The target, a putative DNA-binding protein from Pseudomonadota: MSSLSAHFGRVVRQHREQRRWSQELLAHRAEINRSYLGEVERGDAVPSLATMSKLATALDVRLSSLLARCEQEPQAEGAAG

The starting binder, a nanobody (VHH): EVQLVESGGGLVQAGGSLRLFCAASGFVSSDDWYAWLRQAPGKRREWVALIAPRGLTAYAKSVKDRFTISRDNAKNTVSLQMNSLKPEDTAIYFCAKLRVGRTIEVDSWGQGTQVTVSS

Predicted structure:
Amino acid sequence: MSSLSAHFGRVVRQHREQRRWSQELLAHRAEINRSYLGEVERGDAVPSLATMSKLATALDVRLSSLLARCEQEPQAEGAAG
Amino acid sequence: EVQLVESGGGLVQAGGSLRLFCAASGFVSSDDWYAWLRQAPGKRREWVALIAPRGLTAYAKSVKDRFTISRDNAKNTVSLQMNSLKPEDTAIYFCAKLRVGRTIEVDSWGQGTQVTVSS
């Protein structure tokens, strides 16, 4: 069974990088420790439900959107369907 | 709309194991998110573990690597395998159905099942 923590970390990193934000900026906006954010993004730490909500809010996206991407199989958007 | 009934609680010695079960009935869906929460006497209810519709899981730091959440969509059950139990795991354990939207909230819960870990 795949870990939600690992998938969530990658999705958060992708959203942060799309905005060209540093880990420091995202951590500040989400009111979490920057080192902890690094662990979360790498899948090394297990985010609490509160942490997941804080990150979604900081990124200005719905948590449901982030979690839906975590559960979907990765595939090339638009080209492969 | 969804009814949740927990079972499997009891008294166990520190270092022991216990498996909790949660039966979901009523308007259930394979797309539902489930969690286990717990509440020790005089303390706030805290998240323990959650499981996504397709089986991805997340755990609180205090239980990571000791507890395992799983689901059986054919039987509409959610389980929590608890290993290496400690006295601080003593609590009433609640199964919950989650509503995930802008944030994450508990939509409904069961009545709970007591877990007591003796030293």
């Amino acid at each position: 069974m795949s870990s939600l923590s690992a998938h969530f970390g990658r999705v958060v990193r992708q959203h942060r990088e799309q905005r060209r934000w540093s880990q420091e900026l995202l951590a500040h906006r989400a009111e979490i420790n920057r080192s902890y954010l690094g662990e979360v993004e790498r899948g090394d730490a297990v985010p609490s439900l509160a942490t997941m909500s804080k990150l979604a809010t900081a990124l200005d996206v719905r948590l449901s959107s982030l979690l839906a991407r975590c559960e979907q199989e990765p595939q090339a958007e638009g080209a492969a369907g | 709309e969804v009814q949740l009934v927990e079972s499997g609680g009891g008294l166990v010695q520190a270092g022991g194991s216990l498996r909790l079960f949660c039966a979901a009935s009523g308007f259930v869906s394979s797309d539902d998110w489930y969690a286990w929460l717990r509440q020790a006497p005089g303390k706030r209810r805290e998240w323990v573990a959650l499981i996504a519709p397709r089986g991805l899981t997340a755990y609180a730091k205090s239980v990571k690597d000791r507890f395992t959440i799983s689901r059986d969509n054919a039987k509409n059950t959610v389980s929590l395998q608890m290993n290496s139990l400690k006295p601080e795991d003593t609590a009433i354990y609640f199964c919950a159905k989650l509503r995930v939207g802008r944030t994450i909230e508990v939509d409904s819960w069961g009545q709970g099942t007591q877990v007591t870990v003796s030293s």

The site was mostly helical and brought together three stretches of the target: S2 to H7, V46 to T57, and D60 to E71. The binder's CDR2 lay against target L4 and E71, its CDR1 reached target L67, and its CDR3 paired backbone to backbone with target L63 and S64. Framework residues W47 and L50 covered target L49.

Numbering is sequential along each chain and follows no antibody scheme, and residues belong to the binder unless marked as the target's. All structures were computed, and every effect came from comparing predicted interfaces, with nothing measured. Each candidate was made from the best design so far, called the parent, and judged against it.

The first candidate carried R54Y in CDR2, and the predicted effect was negative. R54 had rested against target E71 and hydrogen-bonded with it. The tyrosine variant could not be placed reliably, so the cost of losing a positive charge beside that glutamate remained an inference.

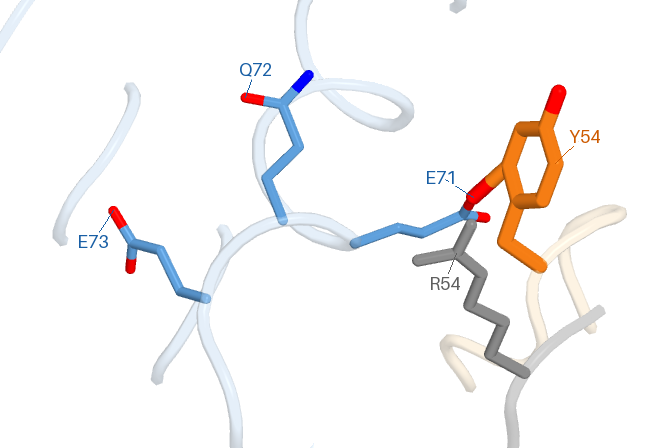
R54Y beside target E71, Q72 and E73, with the old side chain in gray, the new one in orange and the target's residues in blue. Dashes in these pictures mark polar contacts in a single prediction; the text counts only contacts that most of the models share.

W33Y in CDR1 together with R102W in CDR3 gave a better predicted binder. Y33 kept the contact with target L67 but gave up target L4. W102 preserved the backbone hydrogen bond to target L63 and added packing against target V61 and R62, although G101 lost one bond to target S64. The broad indole may have supplied useful surface, but neither replacement was tested alone. Both passed into the new parent.

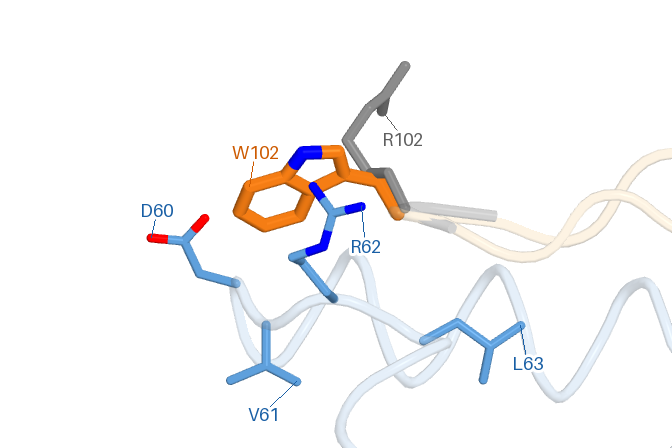
R102W with target D60, V61, R62 and L63.

G101Y in CDR3 had a negative predicted effect. The glycine had formed backbone hydrogen bonds with target L63 and S64. No dependable complex emerged with tyrosine in this parent, so contacts could not explain the result.

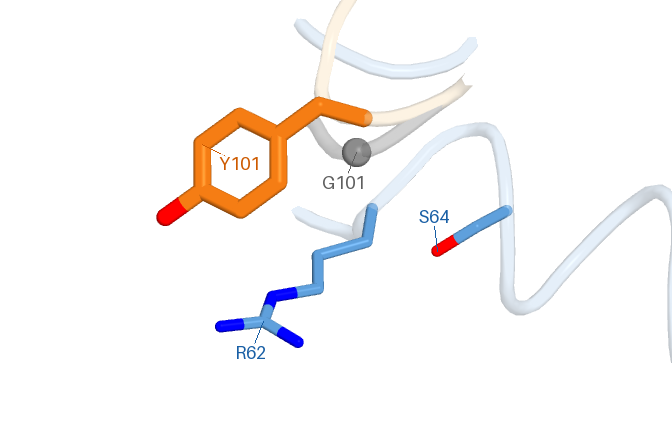
G101Y near target R62 and S64.

Combining Y33L with R54W produced a far poorer predicted binder. In the parent, Y33 lay against target L67 and R54 against target E71, whereas the candidate's position was uncertain. It lacked both an aromatic ring in CDR1 and a charge in CDR2, and either loss could have mattered.

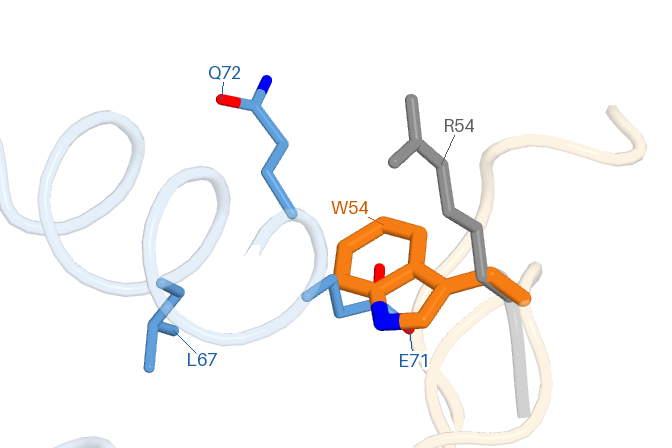
R54W laid onto the parent's pose, with target L67, E71 and Q72.

For Y33S with the framework replacement L50I, the predicted effect was negative. Y33 had covered target L67, while L50 only grazed target L4 and L49 in this parent. The new arrangement was unresolved. Serine may have been too small to cover the leucine, though its effect could not be separated from that of the isoleucine.

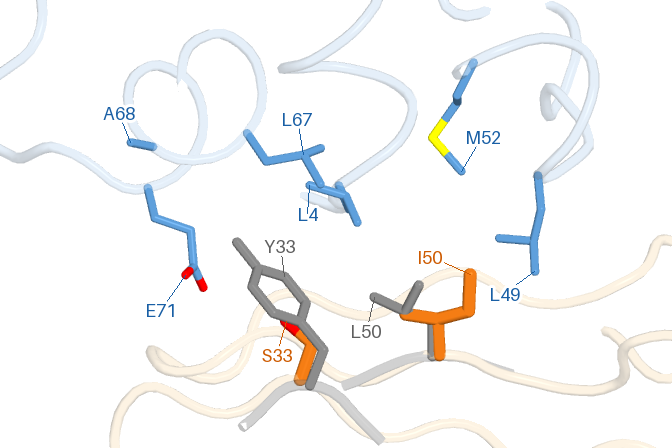
L50I and Y33S among target L4, L49, M52, L67, A68 and E71.

P53R and L56D, both in CDR2, had a strongly negative predicted effect. P53 had only brushed target E71, but L56 had nestled among target S2, L4, C70 and E71. No trustworthy model of the complex resulted. Aspartate plausibly suited this partly nonpolar, partly acidic patch poorly, and removing proline may also have loosened the loop.

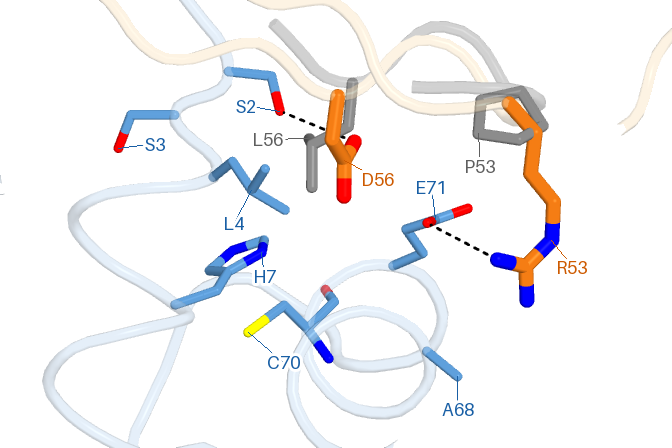
L56D and P53R with target S2, S3, L4, H7, A68, C70 and E71.

The candidate with P53Y in CDR2 and T103M in CDR3 was a much poorer predicted binder. The proline had made little contact, and T103 had leaned on target S53. Both new side chains were larger and might have disturbed their loops, but the binding geometry was too uncertain to show this.

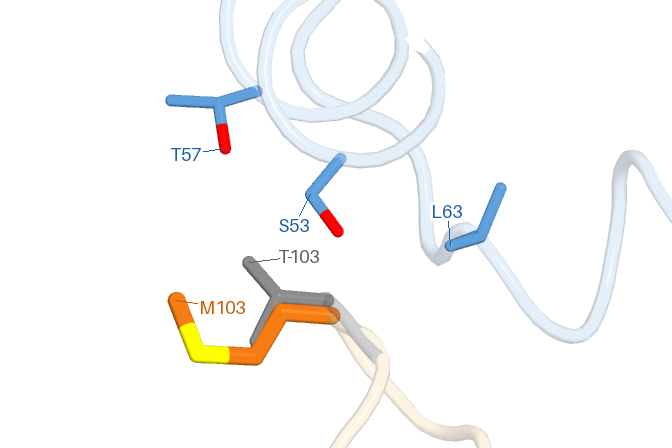
T103M beside target S53, T57 and L63.

Pairing P53Y with T103L gave a negative predicted effect. Y53 hardly reached target E71, and L103 only skimmed target S53 and T57. V100 gained contact with target L67, but R54 and G55 lost their backbone hydrogen bonds to target E71, and R54 lost its packing there too. This suggested that proline helped hold CDR2 in shape, although no candidate isolated it.

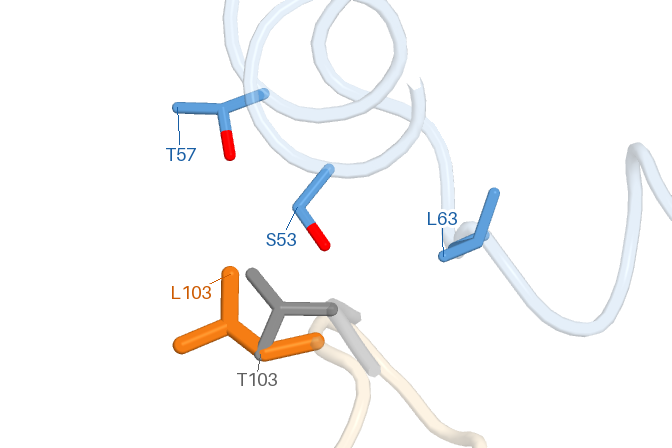
T103L beside target S53, T57 and L63.

W102Y with T103D made a poorer predicted binder. The smaller ring at 102 still met target R62 but lost target V61 and the backbone bond to target L63. D103 made only glancing contact with target S53 and L63. Reduced packing and a charge placed near a leucine were both possible costs.

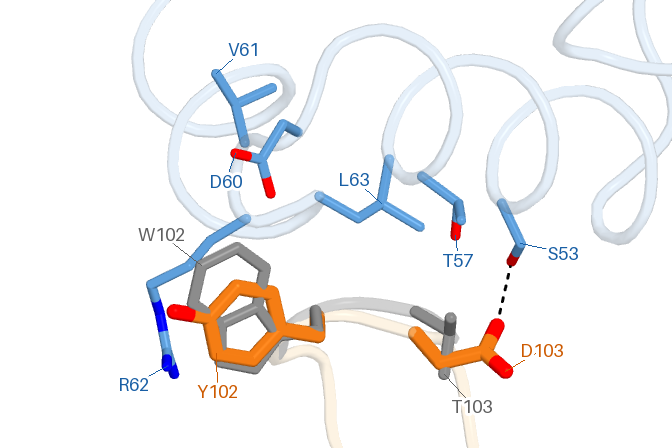
W102Y and T103D with target S53, T57 and D60 to L63.

T103S alone left predicted binding essentially unchanged, and the parent was retained. Threonine had packed against target S53, whereas serine touched target S53 and L63 only lightly. The threonine's methyl group therefore seemed to contribute little.

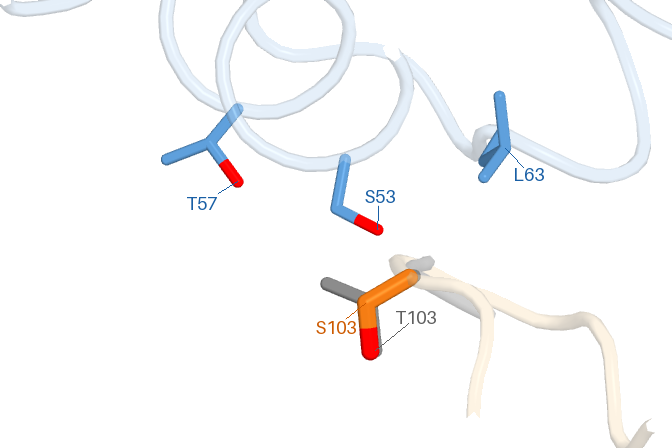
T103S beside target S53, T57 and L63.

The predicted effect of L56F in CDR2 was negative. Phenylalanine kept target L4, C70 and E71 and newly reached target F8 and L67, but the contact with target S2 and the backbone hydrogen bond to target E71 disappeared. Fitting the ring may have shifted the backbone, at a cost that the added nonpolar contact did not repay.

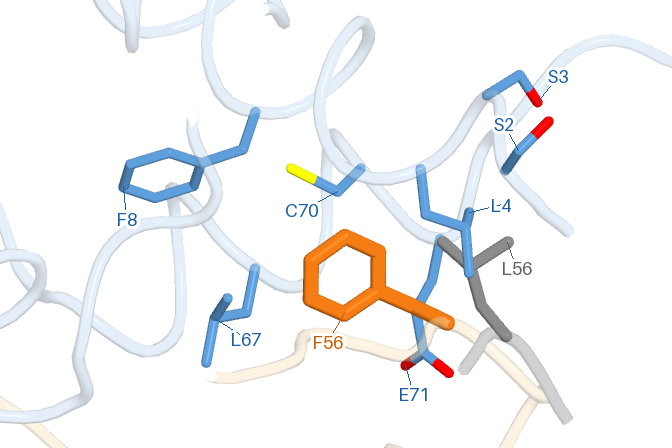
L56F among target S2, S3, L4, F8, L67, C70 and E71.

A52Y, also in CDR2, yielded a far poorer predicted binder. The alanine's methyl group had sat directly against target E71. The variant found no well-defined placement, perhaps because a space that fitted a methyl group could not take a phenol ring.

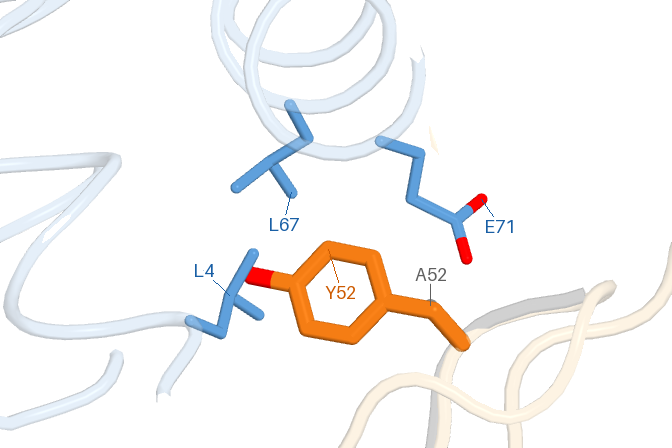
A52Y laid onto the parent's pose, with target L4, L67 and E71.

A58L and Y59I, at the end of CDR2, had a positive predicted effect. Alanine had scarcely reached target L4 and S5, while leucine packed against both and extended to target V46 and M52. Position 59 stayed at the fringe of target V46. Filling this largely hydrophobic patch was the likelier explanation, though the replacements were only tested together. The pair was carried forward in the new parent.

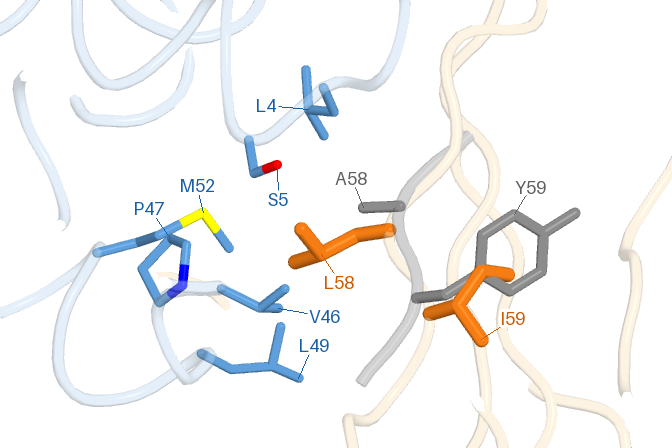
A58L and Y59I with target L4, S5, V46, P47, L49 and M52.

With V100N and W102M in CDR3, the predicted effect was strongly negative. V100 had lain against target L63 and S64, and W102 against target V61 and R62. The candidate's own contacts could not be established. A polar amide beside a leucine and the loss of a flat aromatic surface could each have contributed.

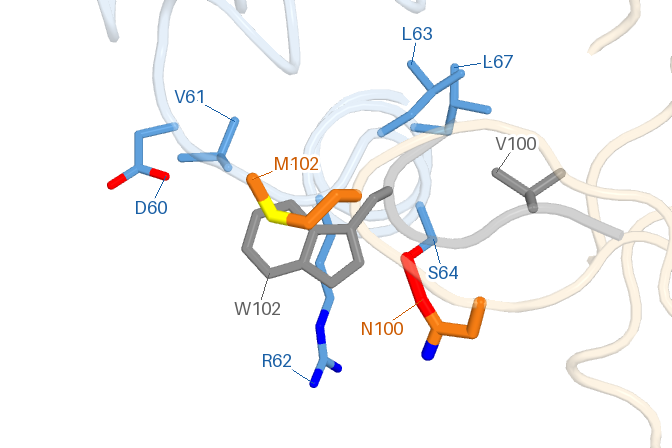
W102M and V100N with target D60 to S64 and L67.

Y33I combined with R54G was a poorer predicted binder. Isoleucine held no consistent contact with the target, and V100 now met target L67, which Y33 had covered. G54 retained the backbone hydrogen bond to target E71 without the arginine's packing. Both positions thus lost contact, and their shares of the effect were unknown.

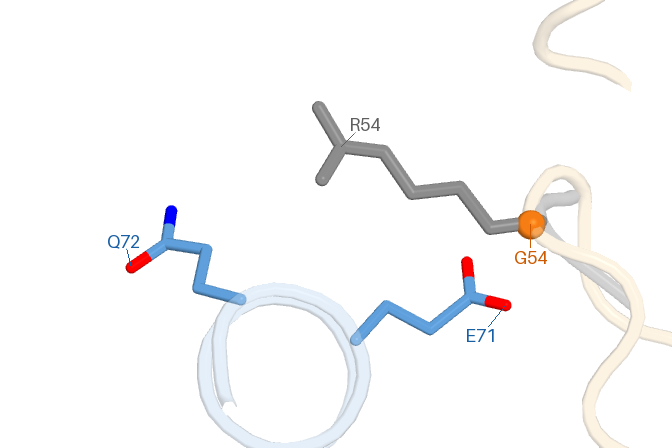
R54G near target E71 and Q72.

G101Y, this time in the parent containing L58 and I59, gave a better predicted binder and became the parent. Tyrosine kept the backbone bonds to target L63 and S64 and added packing on target R62, whose long side chain can lie favorably against a ring. W102 gained target D60, while I104 lost a backbone hydrogen bond to target S53. The same replacement had been unfavorable before positions 58 and 59 changed. Its effect thus depended on the surrounding sequence, for reasons the contacts did not reveal.

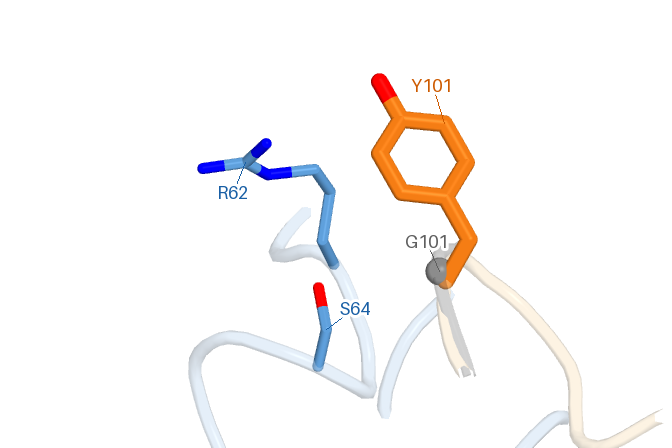
G101Y near target R62 and S64.

R54E together with T103V had a large negative predicted effect. E54 kept both the packing and the backbone bond with target E71, and V103 sat more closely against target S53 than threonine had in this parent. The contacts alone did not account for the decline. Repulsion between the two glutamates was a reasonable inference, though a cost from valine could not be excluded.

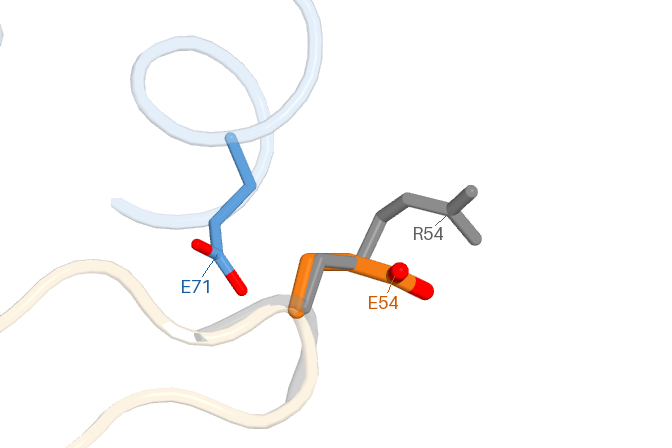
R54E beside target E71.

The best design overall combined W33Y, A58L, Y59I, G101Y and R102W. It was a far better predicted binder than the starting nanobody, and its interface was modelled with moderate confidence.

Its sequence: EVQLVESGGGLVQAGGSLRLFCAASGFVSSDDYYAWLRQAPGKRREWVALIAPRGLTLIAKSVKDRFTISRDNAKNTVSLQMNSLKPEDTAIYFCAKLRVYWTIEVDSWGQGTQVTVSS

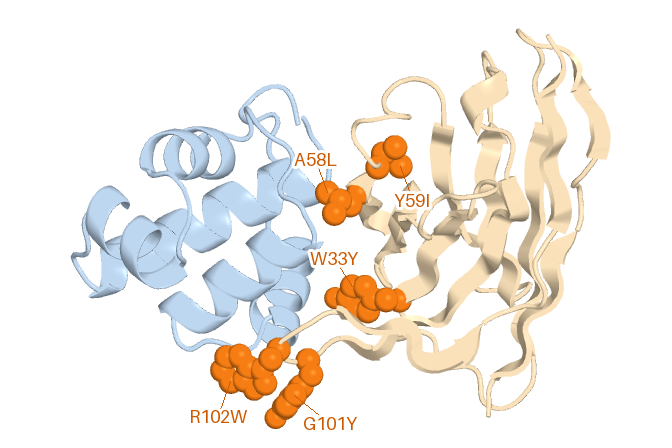
The final complex, with the target in pale blue, the binder in pale orange and the side chains that differ from the start as orange spheres.

Taken together, the predictions favored a binder that paired with the target's backbone in two places and surrounded those bonds with well-fitted side chains. In CDR3, Y101 bonded to target L63 and S64, the aromatic rings at 101 and 102 covered target D60 to R62, and the nonpolar V100 and I104 met target L63. In CDR2, T57 bonded to target L4, flanked by leucines at 56 and 58, while the backbone of residues 54 to 56 held target E71. Near that glutamate, the preferred residues were a small alanine at 52, proline at 53 and arginine at 54. An aromatic residue at 33 covered target L67, W47 covered target L49, and either threonine or serine served at 103.

The predictions disfavored aromatic bulk at 52, 54 and 56. On the less direct evidence of paired replacements, they also argued against acidic residues at 54 or 56, a polar residue at 100, larger or charged residues at 103, and the loss of P53, W102 or the ring at 33.